# A nanobody interface on an AsnC-family regulator from Ignicoccus

The target is an AsnC-family transcriptional regulator from Ignicoccus, possibly a single domain of it, and the binder is a 123-residue nanobody. Structures and changes in binding all come from computation, and none has been measured. Residues are numbered sequentially along each chain, not by an antibody scheme.

Target sequence: MARVYLLIKTESGMEEKVYQALKGLDYVSRVDIVTGPYDVIAIFEADSLSKIEDYILNKVRKSEGIRETTTLIALTA

Starting design: QVQLQESGGGLVQAGDSLRLSCAASGRTSRINAMGWFRQAPGKEREFVAASGSRTYYADSVKGRFTISRNNAKNTVYLQMNSLKPEDTAVYYCVAALSLLLIANNPDEAAPYWGQGTQVTVSS

A model of the two together, with the target as the first chain:
Amino acid sequence: MARVYLLIKTESGMEEKVYQALKGLDYVSRVDIVTGPYDVIAIFEADSLSKIEDYILNKVRKSEGIRETTTLIALTA
Amino acid sequence: QVQLQESGGGLVQAGDSLRLSCAASGRTSRINAMGWFRQAPGKEREFVAASGSRTYYADSVKGRFTISRNNAKNTVYLQMNSLKPEDTAVYYCVAALSLLLIANNPDEAAPYWGQGTQVTVSS
């Protein structure tokens, strides 16, 4: 089991659009619009880290409205 | 507690080739991706190449640089062909649990960084 927290800064006014786009994706167990230095947080879970890597690198980074991402990988998963 | 040691840097002429090596030692069981960043004088560190589940290159080096790994030796290589003066930089080896950590912002990208090796390309 692997778990990744994706911390997202969106383009201005794009928080809801990014939230809705991520909410419907494979491996996403939770997504929230949040306060603080980031706008959206998404949690990805899969049976291997490589599946999450491939999905984020090829699919998520193509999402409109994402300005910047920071990746945290759970070591306790 | 992972140590990275780069080697292979030096002074060369434009058009020459160099091969950089980086060996990881210590607690390497959580290293699944390795790669290279570089920093030219007065500039920010920039991504060069990374190898993990896939291989990625910066646009400025595609077709000229090749990254490869020997996983049994925990060693990553960067073959640099057709070198240009703009390739002059300190080259840093990086290692991480995942390509996701390497592909991020260099200040947050990887838990382990090498000390760097100088590559100078004269015109």

The starting design sits across a helical face of the target and the neighbouring strands. In CDR2, S53 hydrogen-bonds to target E53, R54 forms a salt bridge with target D54, and Y56 rests on target L57. In CDR3, S98 and the L99 backbone also bond to E53, while L97, L99, L100 and L101 spread over a largely nonpolar target surface that includes L49, I56, L57, T71 and I73. Each trial applies one or more swaps to the running best, initially this design.

## CDR3 and CDR2 on the helical face

Trial 1 is L99Q/L100K/L101I/N104Y. The three leucines together cover target E53, I56, L57, T71 and I73, while N104 only grazes target R61, T69 and T71. The variant is predicted to be the weaker binder and is dropped. It has no reliable pose. Polar side chains at 99 and 100 may suit the nonpolar surface poorly, but no swap is isolated.

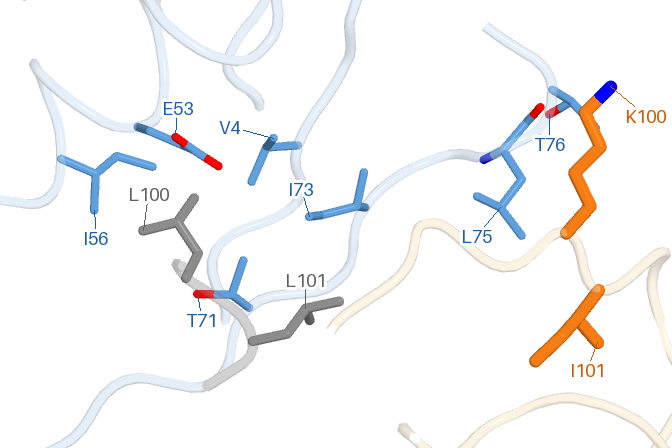
L100K and L101I overlaid on the earlier pose near target I56, T71 and I73, with old side chains gray, new ones orange and target residues blue. Throughout, dashed lines are the polar contacts of just the one model drawn; the text follows the consensus of the predictions, so the two can differ.

Trial 2, S53R/S98P, replaces two serines that hydrogen-bond to target E53. The variant is expected to lose affinity and is set aside. Its placement is uncertain. Proline cannot donate a hydrogen bond, and arginine, despite its complementary charge, may be too long for the space.

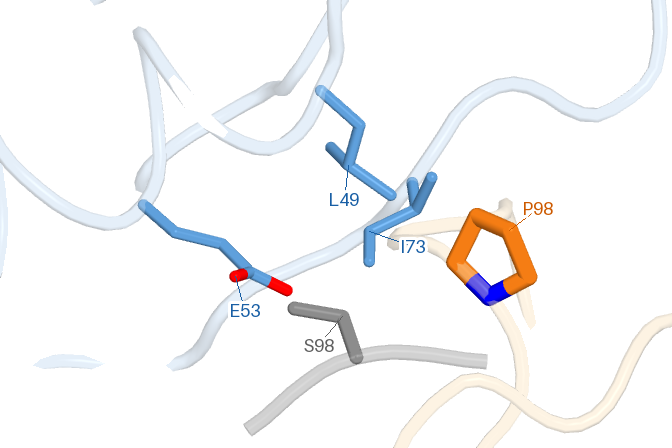
S98P overlaid on the earlier pose near target L49, E53 and I73.

Trial 3 is L97H/E108Q. L97 lies against target L49 and I73, and E108 has no stable partner. The prediction points to little change in affinity, so the starting design stays. Q108 reaches target T69, T70 and T71, hydrogen-bonding to the last, and L100 adds target V4. However, H97 only brushes the target and L99 leaves target L57, so gains and losses may cancel.

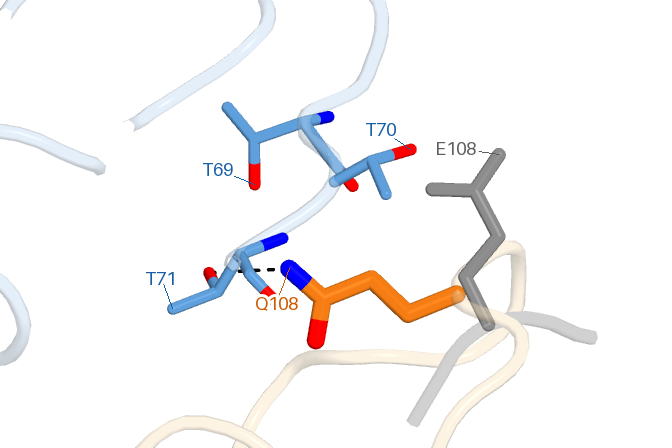
E108Q beside target T69, T70 and T71, with the old binder overlaid on the new pose.

Trial 4, L97M, changes only the leucine on target L49 and I73. The modelled interface is about as good as that of the running best, and the swap is not adopted. Methionine preserves the nonpolar character, but the pose is too uncertain to assign contacts.

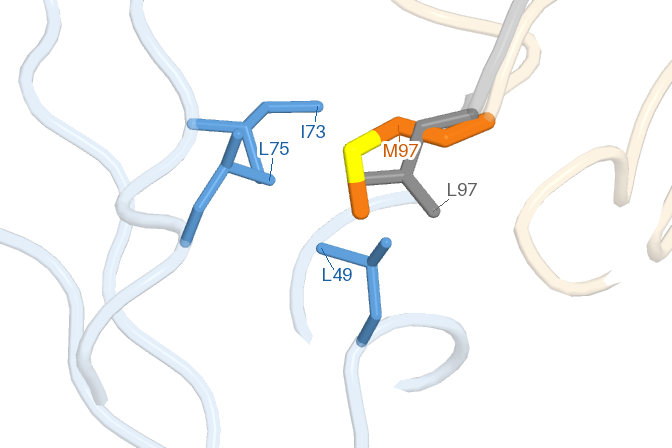
L97M near target L49, I73 and L75.

## The CDR loops across helix and strand

Trial 5 is R54G/L97M/N105D/A110V. R54 bridges to target D54 and L97 covers target L49 and I73, while N105 and A110 make no lasting contact. The variant is predicted to be a much stronger binder and becomes the running best.

D105 now lies along target T69, T70 and T71, hydrogen-bonding to T69 and T71, including the T71 backbone. N104 gains target L57 and a backbone bond to T69, S53 gains target S50, and M97 sits on target L75. The salt bridge disappears, as does the contact of L101 with target I73, and V110 stays free. A carboxylate is a good acceptor for threonine hydroxyls and backbone NH groups, so D105 plausibly anchors the loop, although the four swaps share the credit.

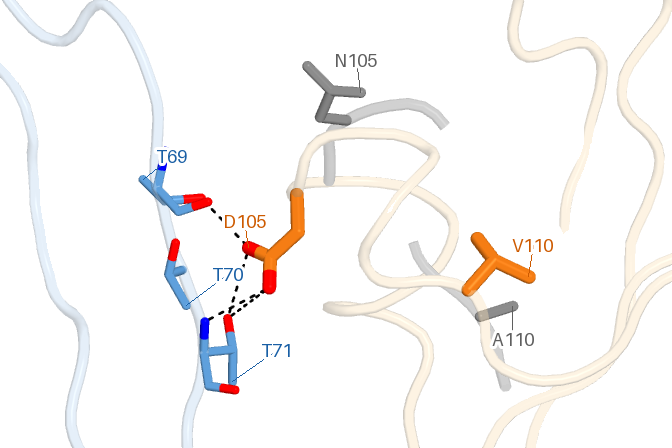
N105D and A110V, with target T69, T70 and T71 drawn and the old binder overlaid on the new pose.

Trial 6, N104L, replaces an asparagine that touches target L57 and R61 and hydrogen-bonds to target T69. A large loss of affinity is predicted, and the swap is not kept. No dependable pose emerges. Leucine lacks the side-chain amide, which may matter in this particular background.

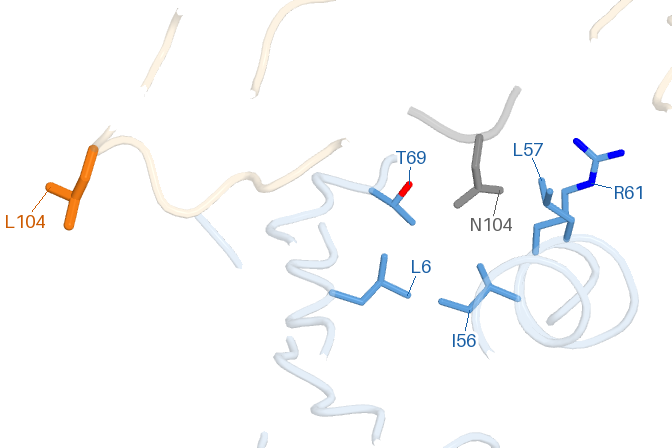
N104L overlaid on the earlier pose near target I56, L57, R61 and T69.

Trial 7 is R30T/M97W/L99H/L100Y. R30, in CDR1, and M97 both touch target L75, while L99 and L100 lie on the helix around target E53 and L57. The prediction signals a steep drop in affinity, and the variant is discarded. Its pose is unresolved, possibly because three rings crowd a surface that accommodates aliphatic side chains.

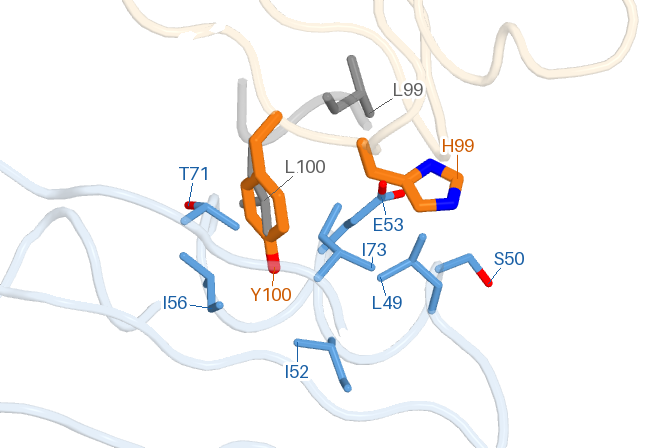
L100Y and L99H overlaid on the earlier pose near target E53, I56, T71 and I73.

Trial 8, E108G, alters a residue with no persistent target contact. The modelled interface is likely worse than that of the running best, which stands. G108 makes no contact either, so any cost is probably indirect, perhaps through a more flexible CDR3.

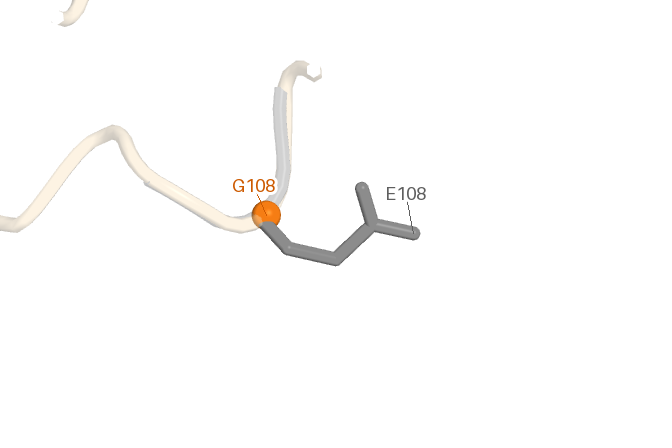
E108G, with no target residue close enough to draw.

Trial 9 is Y56L/L99N/L100H/N104Y. All four original residues touch target L57. Y56 also hydrogen-bonds to target D54 and N58, and N104 to target T69. The variant is predicted to bind far more weakly and is dropped. It cannot be placed with confidence. Changing so much of the packing around L57 at once is a plausible cause.

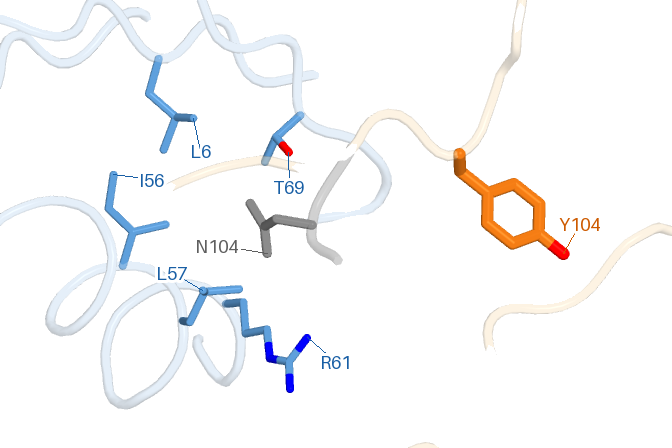
N104Y overlaid on the earlier pose near target I56, L57, R61 and T69.

Trial 10 is L99H/L100T/A103V/D105E. The leucines cover the helix, the A103 backbone bonds to target R61, and D105 holds target T69 and T71. Affinity is expected to fall sharply, so none of the swaps is retained. There is no reliable pose to inspect. Threonine offers less nonpolar surface than leucine, and glutamate may push the carboxylate beyond its partners.

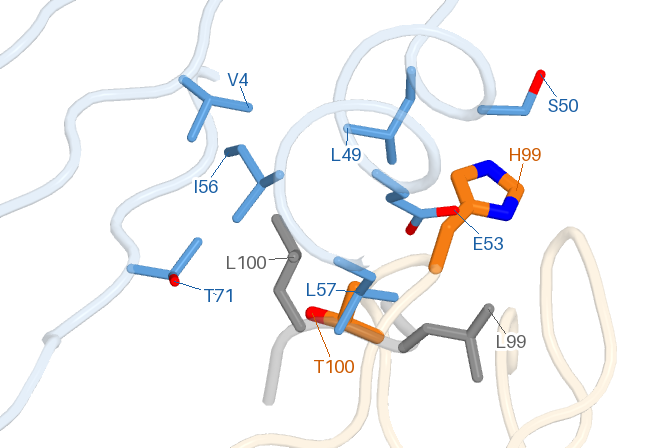
L100T and L99H overlaid on the earlier pose near target E53, I56, L57 and T71.

## Positions flanking the CDR3 core

Trial 11, P106R, replaces a proline resting on target E68. The prediction indicates a large affinity loss, and the proline stays. R106 keeps E68 and bonds to the backbones of target I66 and T69, while M97, L100 and L101 each add a packing contact. N104 loses its backbone bond to T69. The added contacts do not explain the result, and the loss of proline's rigidity may outweigh them.

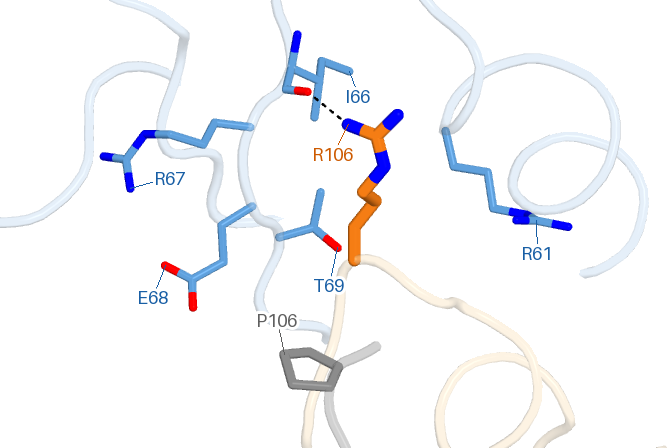
P106R near target I66, E68 and T69, with the old binder overlaid on the new pose.

Trial 12 is R30S/M97L/A103V/N104L. R30 and M97 touch target L75, A103 bonds to target R61, and N104 contacts target L57, R61 and T69. The modelled interface is far poorer than that of the running best, and the variant is set aside. S30 is free, L97 shifts to target I73, V103 and L104 meet L57, and L104 keeps R61. L100 and L101 gain some packing, but D105 loses its bond to T69 and P106 leaves target E68, suggesting a loosened hold on the strand.

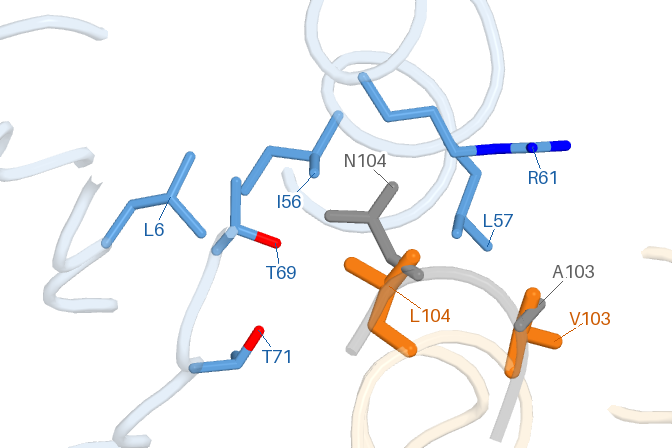
N104L and A103V near target I56, L57, R61 and T69.

Trial 13, R30S/N104L, again replaces the arginine on target L75 and the asparagine bonded to target T69. The variant is predicted to be the stronger binder and becomes the running best. S30 makes no stable contact, L104 nests among target L57, V60, R61 and T69, and M97 adds target I73. D105 keeps its bonds. Nonpolar packing appears to replace the asparagine's hydrogen bonds, but N104L alone fared badly in trial 6, so the benefit depends on context. The contacts do not show how distant R30S helps.

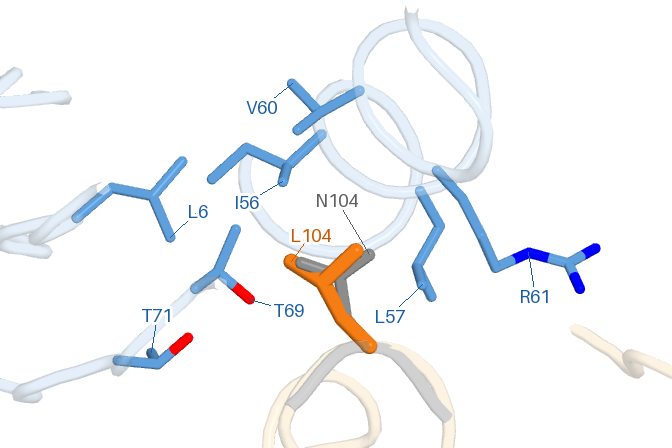
N104L among target L57, V60, R61 and T69.

Trial 14, A109E, changes an alanine with no steady partner on the target. The variant is expected to lose much of its affinity and is not kept. Its pose is uncertain, leaving the cause open. Another acid next to binder D107 and E108 might disturb the loop.

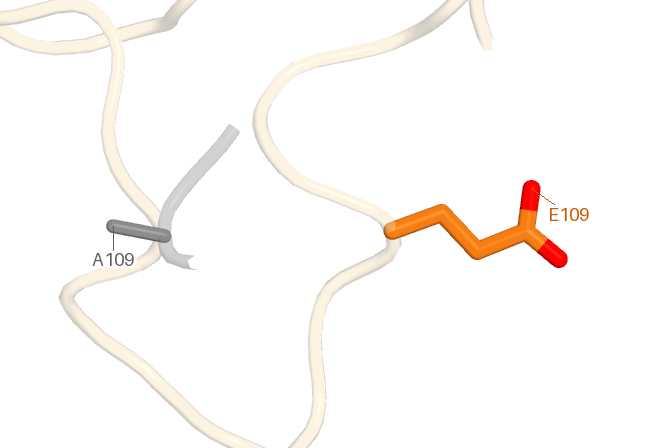
A109E overlaid on the earlier pose, with no target residue close enough to draw.

## CDR2 and the later part of CDR3

Trial 15 is Y56Q/D105P. Y56 bonds to target D54 and rests on target L57, while D105 bonds to target T69 and T71. A severe affinity loss is predicted, and both original residues stay. No trustworthy pose results. The swaps remove an aromatic ring from the helix and a carboxylate from the strand, and either could be responsible.

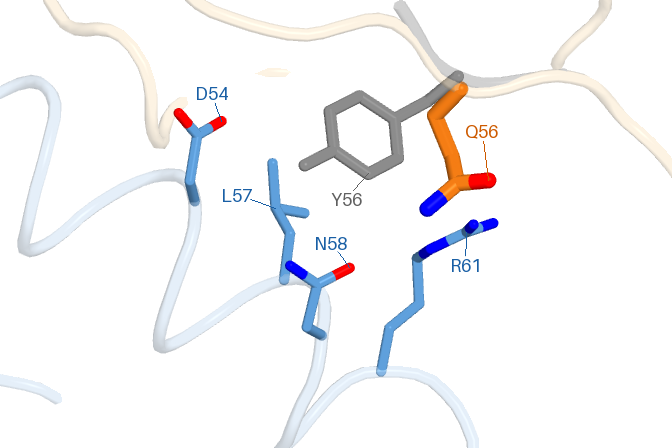
Y56Q overlaid on the earlier pose near target D54, L57, N58 and R61.

Trial 16 applies E108G to the current running best, where E108 still lacks a stable contact. The modelled interface is much worse, and the swap is dropped. G108 also has no partner. Agreement with trial 8 supports the inference that glycine here affects the loop itself.

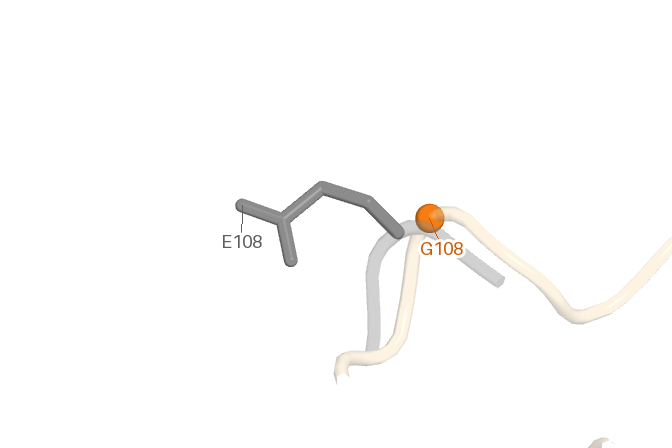
E108G, with no target residue within drawing range.

Trial 17 is Y56K/S98A/A103P/L104V. Y56 and S98 bond to target D54 and E53 respectively, A103 skims target L57 and R61, and L104 packs between helix and strand. The variant is predicted to be a far weaker binder and is discarded. It has no settled pose. The lost hydroxyls, a constrained backbone at 103 and a shorter side chain at 104 may all contribute.

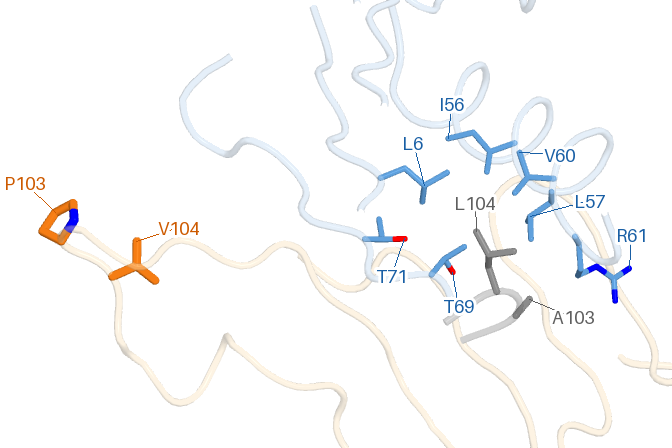
L104V and A103P overlaid on the earlier pose near target L57, V60, R61 and T69.

Trial 18, D107P, replaces an aspartate that has no lasting target contact. The variant is expected to gain affinity and becomes the running best. P107 makes no stable contact either. A second proline after P106 may stiffen the loop just beyond D105, and removing a negative charge could also help.

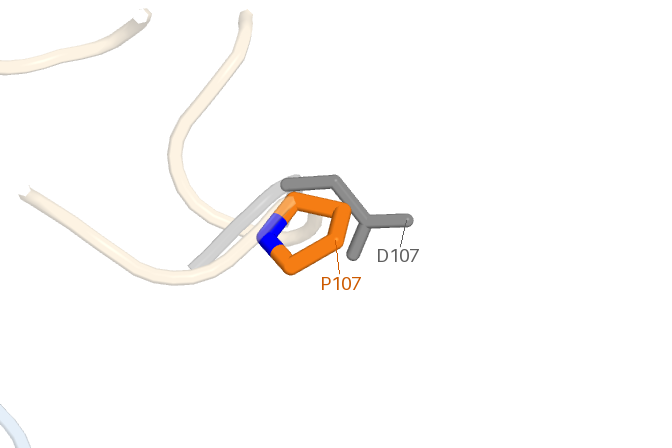
D107P, with no target residue close enough to draw.

Trial 19 is T55P/M97L/A103V/E108S. M97 covers target I73 and L75, A103 skims target L57 and R61, and T55 and E108 have no steady partners. The prediction suggests essentially unchanged affinity, so the running best stands. V103 packs more fully on L57 and R61, L97 keeps only I73, and P55 and S108 remain free. Binder S53 loses target S50 and E53, which may offset the added packing.

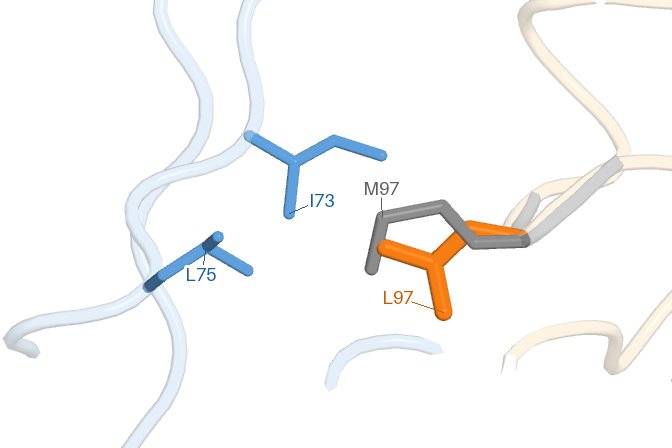
M97L near target I73 and L75.

## The resulting interface

The best design overall comes from trial 18 and carries R30S/R54G/L97M/N104L/N105D/D107P/A110V. Its interface is modelled with confidence, and it is predicted to bind far more strongly than the start.

Final design: QVQLQESGGGLVQAGDSLRLSCAASGRTSSINAMGWFRQAPGKEREFVAASGSGTYYADSVKGRFTISRNNAKNTVYLQMNSLKPEDTAVYYCVAAMSLLLIALDPPEAVPYWGQGTQVTVSS

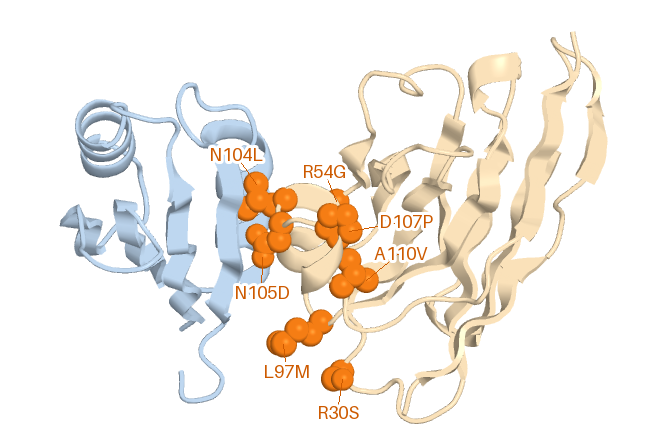
The final complex, with the target pale blue, the binder pale orange and side chains that differ from the start as orange spheres.

The predictions favor a binder that grips both helix and strand. On the helix, small hydroxyl side chains at binder 53 and 98 bond to target E53, Y56 spans target D54 and L57, and leucines at 99 and 100 cover the nonpolar surface around target I56 and L57. The starting salt bridge appears dispensable. On the strand, a short carboxylate at binder 105 pairs with target T69 and T71. Methionine at 97 covers target I73 and L75, though leucine can serve in some backgrounds. Leucine at 104 packs on target R61 and T69 but is favored only alongside R30S.

Loop shape also seems to matter, since the predictions favor prolines at binder 106 and 107 and disfavor glycine at 108 and glutamate at 109. They also argue against polar or aromatic replacements at 99 and 100 and against changing Y56 or D105, although those swaps were tested only in combination.